Interviewer: The target is the flagellar protein FlgN from Bacillaceae, with this sequence: MEALKKLKQTMETMVDAHTRLLDLAKKKRTILVEGNNKELQSLIYRESSCADEIQKLEQERKRYVQEYLLHKGFSGHSFTLEELMKIQDDPTSKTSILFIAKQLRVLIQEITNLNENNQQLIETSLSYLQYSIGMHVRKEPAIGYGPKAGNRFANLLDAKI

The starting minibinder is: EEEIEEIEAEIEILSKYANSKNPIPGLKIVKILLKKIKKINKKRNFKDKLVRVDLQSIIAKLLIIMIKILKKLREEEEEEEEEEEE

Predicted complex (target, then binder):
Amino acid sequence: MEALKKLKQTMETMVDAHTRLLDLAKKKRTILVEGNNKELQSLIYRESSCADEIQKLEQERKRYVQEYLLHKGFSGHSFTLEELMKIQDDPTSKTSILFIAKQLRVLIQEITNLNENNQQLIETSLSYLQYSIGMHVRKEPAIGYGPKAGNRFANLLDAKI
Amino acid sequence: EEEIEEIEAEIEILSKYANSKNPIPGLKIVKILLKKIKKINKKRNFKDKLVRVDLQSIIAKLLIIMIKILKKLREEEEEEEEEEEE
Repeated sequence: MEALKKLKQTMETMVDAHTRLLDLAKKKRTILVEGNNKELQSLIYRESSCADEIQKLEQERKRYVQEYLLHKGFSGHSFTLEELMKIQDDPTSKTSILFIAKQLRVLIQEITNLNENNQQLIETSLSYLQYSIGMHVRKEPAIGYGPKAGNRFANLLDAKI
Repeated sequence: EEEIEEIEAEIEILSKYANSKNPIPGLKIVKILLKKIKKINKKRNFKDKLVRVDLQSIIAKLLIIMIKILKKLREEEEEEEEEEEE
């Protein structure tokens, strides 16, 4: 019972941390579109701090799952949350934990989708910078299919023609 | 994870070149880092939601440094143009 209560509390904190990470991912999209370098640096720090918190919470969750399993006589097992809930005999705790788990899955899906979009934006920004730096450092004349691409920088930034 | 720590160490070295008078030698490090990042991104297993956050944090740090290098290169061109006019 103590381990199950702590598991629930950890998962509630995980929902809060993932909500903050989602908000940061939304701000990252805006920052990348606007090219705000100062805000990007601040955001990276906050995002990393939030990610570290989530990693610690995931380790906590795993530890409390193992404590609960040990109490029930399943030591040495590794159970998913769904498998754990099948052996759970407290209906109130089961309903509550499954609801929190559903919230968490929705948040993770939203974060994953937004991060995929942010990946495309940041890769576009990288390509622009490779091209722009290449214009200032002449190495080889080359013909790119893009507008005056990073052809001058091809050997230094791996920007192939 | 250990590959990410190596990349972060190389970013620190690159930052010193970006802050120096001549950032051109740092461009070799930029090329190496871009290749390493492409490998990680291509290999990706994005079931781990935090792996993409870590990769984007690394790319963002590199992007910030590349902006500093670009700014310094543009300032040097402007200074050369002003000297030639006078």

Designer: All structures and effects on binding discussed here come from computer prediction, not from measurement in a laboratory.

Interviewer: What does R52N/L73Y do to the binder?

Designer: The predicted effect is strongly negative. Both positions lie in the binder's third helix. Arg52 forms a salt bridge with the target's Glu116, whereas the shorter, neutral Asn52 finds no lasting partner. Tyr73 keeps the leucine's contact with target His136 and adds a hydrogen bond to Glu140, but the binder shifts, and its Ile67 and Leu70 lose some packing. Either replacement could be responsible.

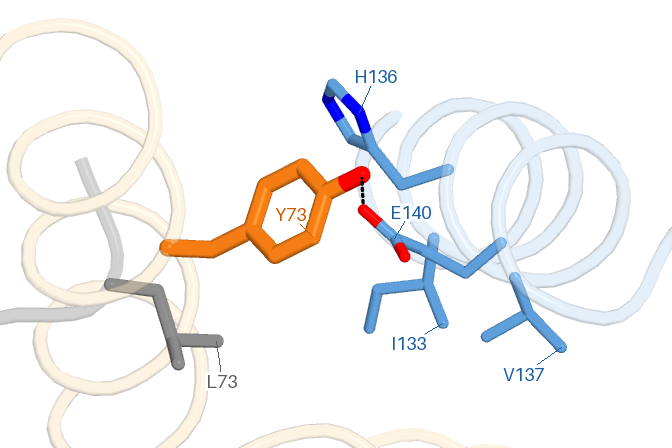
L73Y beside target His136 and Glu140, with the old side chain gray, the new one orange and target residues blue. Here and below, any dashes link polar atoms that lie close in one sampled model; the description keeps to bonds found in a majority of the models.

Interviewer: How about L50V, in the same helix?

Designer: It is predicted to be damaging. Leu50 rests against the target's Ala51, Ile54 and Gln55, while valine only grazes Leu21 and Ala51. It is still hydrophobic, but probably too short to fill this spot.

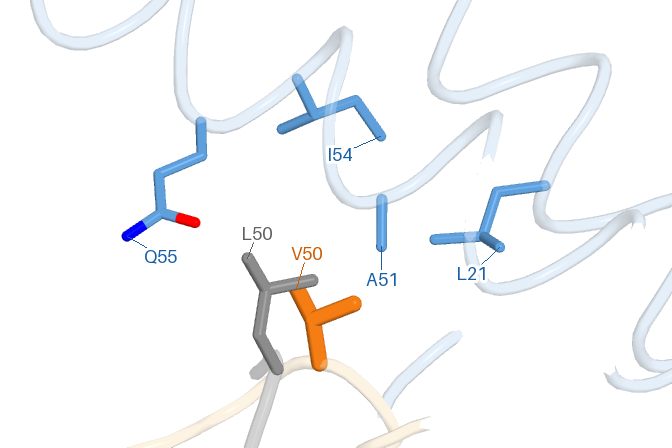
L50V with target Leu21, Ala51, Ile54 and Gln55.

Interviewer: What happens with K31F, in the second helix?

Designer: That brings a predicted loss. Lys31 has no stable contact with the target, and phenylalanine reaches Leu156, Leu157 and Ile161 near the target's C-terminus. Added hydrophobic packing looks attractive, so the contacts leave this result unexplained.

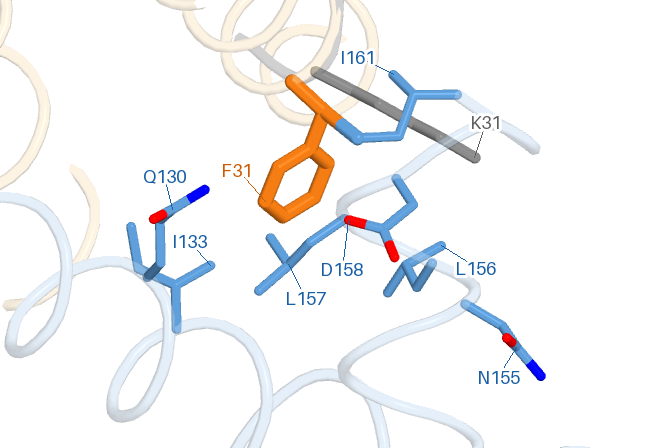
K31F with target residues including Leu156, Leu157 and Ile161.

Interviewer: And I59Y/L63F, two aromatics in the third helix?

Designer: The predicted effect is negative. Ile59 lies against target Ile122 and Leu126; tyrosine gives up Leu126, touches Gln119 and hydrogen-bonds to Glu123. Phe63 keeps the leucine's contacts with target Ser125, Leu126 and Leu129, adding Leu32 and Leu40. Meanwhile, the binder's Leu34 loses its packing and its Asn41 loses a hydrogen bond to Glu123. The extra bulk may push the second helix off the target.

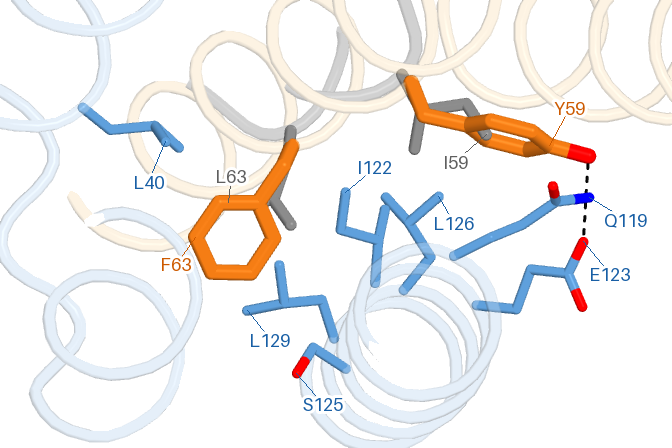
I59Y/L63F with target Leu40, Gln119, Ile122, Glu123, Ser125, Leu126 and Leu129.

Interviewer: What about M66V?

Designer: A loss is predicted. Met66, in the third helix, spans the target's Leu129, Gln130 and Ile133, but valine reaches only Leu129. The binder's Ile67 and Leu70 also lose contacts with target Leu129 and Ser132, respectively. Methionine's long, flexible side chain seems to help seat this stretch.

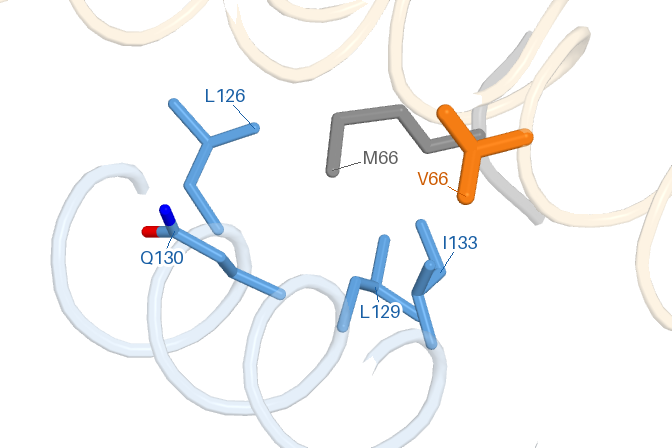
M66V with target Leu129, Gln130 and Ile133.

Interviewer: How does K61H fare?

Designer: It is predicted to be tolerated, with no real change. Lysine and histidine both lean on target Ile44, which suggests that the contact doesn't need lysine's charge. The binder's Arg52 gains a hydrogen bond to target Gln119, without apparent benefit. The starting design remains the running best.

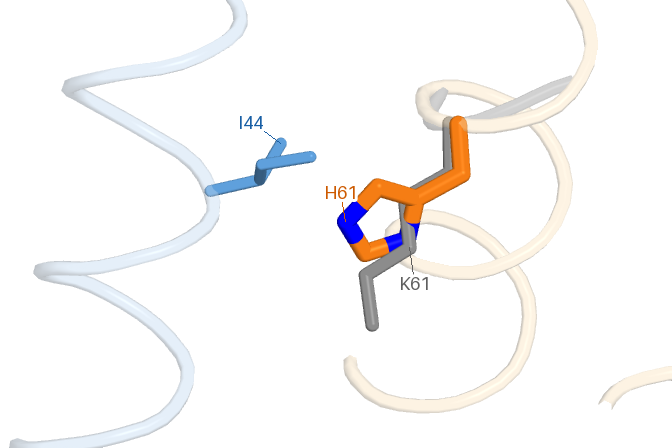
K61H beside target Ile44.

Interviewer: What comes of L27F/A60V?

Designer: The predicted effect is neutral. In the second helix, Phe27 extends the leucine's contact with target Ile133 to Gly134 and Val137. In the third, Val60 touches target Leu40 and Ile44, just as alanine does. The added bulk appears to fit without helping overall, and neither replacement is kept.

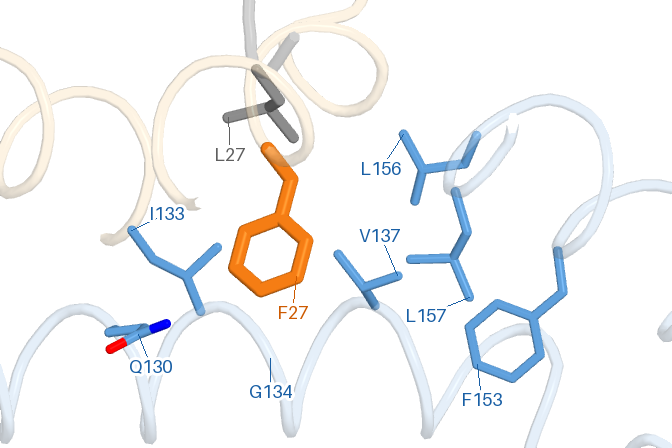
L27F with target residues including Ile133, Gly134 and Val137.

Interviewer: And the mutant L34Y/E77M?

Designer: This pair is predicted to be damaging. Tyr34 preserves the leucine's packing on target Leu126 and Gln130 and adds a hydrogen bond to Ser127. Toward the far end of the third helix, Glu77 hydrogen-bonds to target His136, which methionine merely brushes. The binder's Leu50 and Ile67 each lose a contact too. Losing that polar anchor may matter, but the two replacements can't be separated.

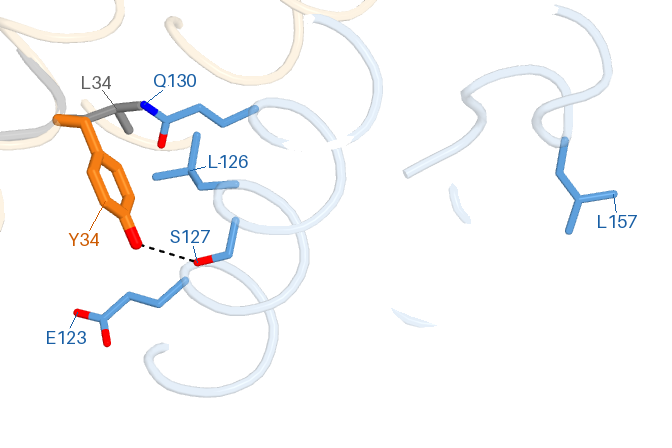
L34Y with target residues including Leu126, Ser127 and Gln130.

Interviewer: What does A60L do?

Designer: It gives a predicted gain and becomes the running best. Alanine touches only target Leu40 and Ile44, while leucine also reaches Lys28 and Ile122. The binder's Val53 picks up target Leu21, although its Leu63 lets go of Ser125. Leucine probably fills a largely hydrophobic hollow between the target's helices, extending farther than alanine or the earlier valine.

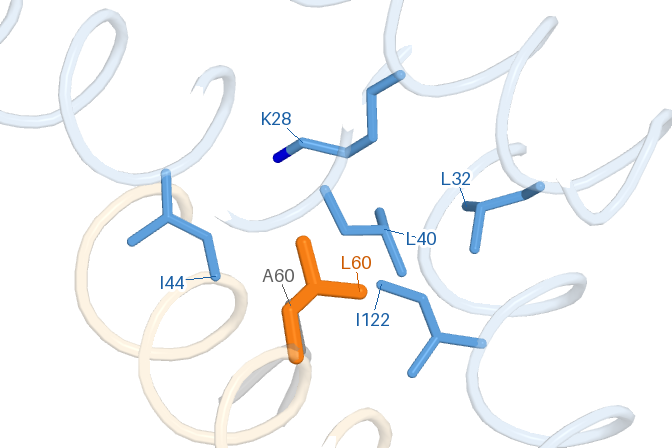
A60L with target Lys28, Leu32, Leu40, Ile44 and Ile122.

Interviewer: With Leu60 in place, what about L63G/R74Y?

Designer: The predicted loss is large. In the running best, Leu63 sits against target Leu126 and Leu129, and Arg74 against His136. The mutant can't be placed on the target reliably, so its contacts are unknown. Glycine removes a hydrophobic side chain and tends to destabilize helices, a plausible cause, though Tyr74 may contribute.

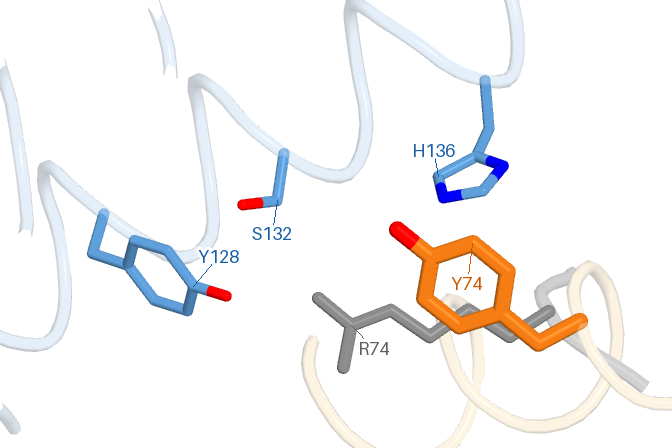
R74Y, laid onto the earlier design's pose, with target Tyr128, Ser132 and His136.

Interviewer: How does N41V/Q56W turn out?

Designer: It is predicted to be severely damaging. Asn41, in the second helix, now makes only glancing contact with target Gln119 and Glu123. Gln56, in the third, hydrogen-bonds to target Lys28, Gln119 and the backbone of Asn115, and touches Ile122. No trustworthy binding arrangement emerges for the mutant. Bulky tryptophan probably can't reproduce that polar network, although its effect isn't isolated from the valine's.

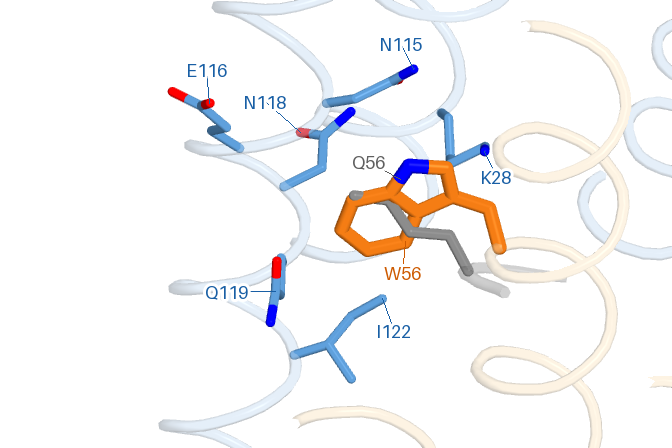
Q56W with target residues including Lys28, Asn115, Gln119 and Ile122.

Interviewer: And M66P/R74V?

Designer: The predicted effect is sharply negative. Met66's packing on target Leu129, Gln130 and Ile133 disappears, as does Arg74's on His136, and neither new residue holds a contact. The binder shifts, and its Val53 leaves target Leu21. Proline lacks the backbone hydrogen a helix needs, so it may distort the third helix, while valine may be too short to stand in for arginine.

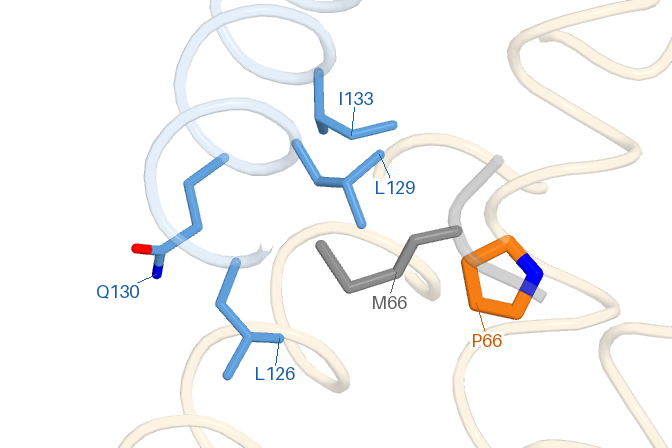
M66P with target Leu126, Leu129, Gln130 and Ile133.

Interviewer: What happens with I59E/I67S?

Designer: This mutant is predicted to be advantageous and takes over as the running best. Glu59 retains the isoleucine's packing on target Ile122 and Leu126 and adds a hydrogen bond to Gln119, despite the like charge of nearby Glu123. Ile67 rests on target Asn37 and Leu129; serine trades that packing for a hydrogen bond to Asn37. The binder's Ile69 also meets target Ile133. Matching polar partners may explain the gain, but neither replacement can be credited alone.

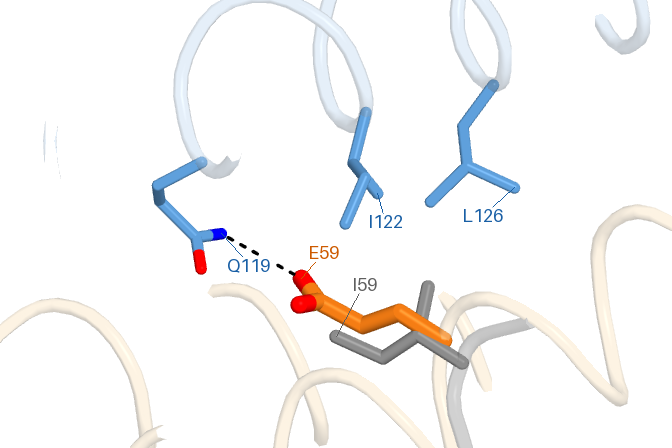
I59E with target Gln119, Ile122 and Leu126.

Interviewer: On that background, what does S57R do?

Designer: Essentially no change is predicted. Ser57, in the third helix, only skims target Ile44. Arginine packs against it, presumably through its long carbon chain, but this seems to add little, and the serine stays.

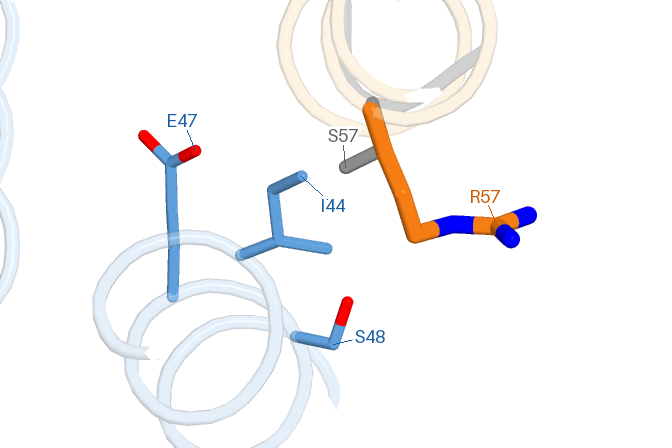
S57R with target Ile44, Glu47 and Ser48.

Interviewer: What about I13E, in the first helix?

Designer: It is predicted to be tolerated, leaving the running best unchanged. Neither isoleucine nor glutamate makes a persistent target contact, which probably explains the indifference.

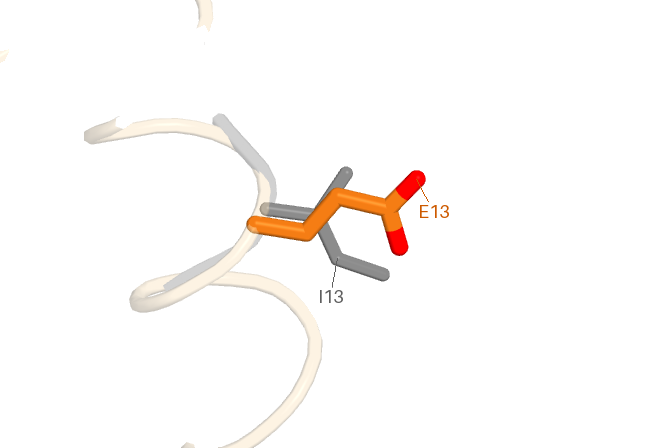
I13E, with no target residue close enough to be drawn.

Interviewer: Which design comes out best overall?

Designer: The one carrying I59E/A60L/I67S. It shows a large predicted gain over the start, and its interface is modelled with confidence. Its sequence is: EEEIEEIEAEIEILSKYANSKNPIPGLKIVKILLKKIKKINKKRNFKDKLVRVDLQSIELKLLIIMSKILKKLREEEEEEEEEEEE

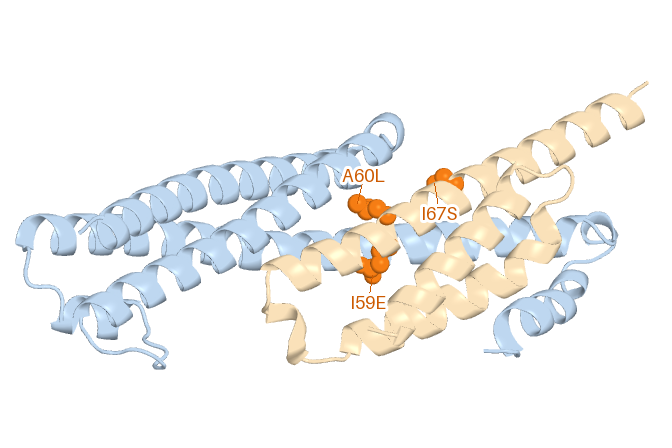
The whole final complex, with the target pale blue, the binder pale orange and side chains that differ from the start as orange spheres.

Interviewer: So what does this target want from a binder?

Designer: The predictions favor an intact third helix lying along the target's helices, supported by Leu27 and Leu34 from the binder's second helix. They favor hydrophobic side chains with enough reach: Leu50 against target Ala51 and Ile54, Leu60 among Leu40, Ile44 and Ile122, Leu63 against Leu126 and Leu129, and Met66 against Leu129 and Ile133.

Polar residues appear to suit positions that have partners: Gln56 with target Lys28, Asn115 and Gln119, Glu59 with Gln119, Ser67 with Asn37, and Arg74 and Glu77 around His136. That evidence comes from paired replacements, so it is less certain. Binder positions 13, 57 and 61 accept the replacements tried.

The predictions discourage shortening the side chain at 50 or 66, phenylalanine at 31, and aromatics at 59 and 63 together. Glycine or proline within the third helix and tryptophan at 56 also look risky. Extra contacts alone don't guarantee a predicted gain, especially when they come at the expense of existing ones.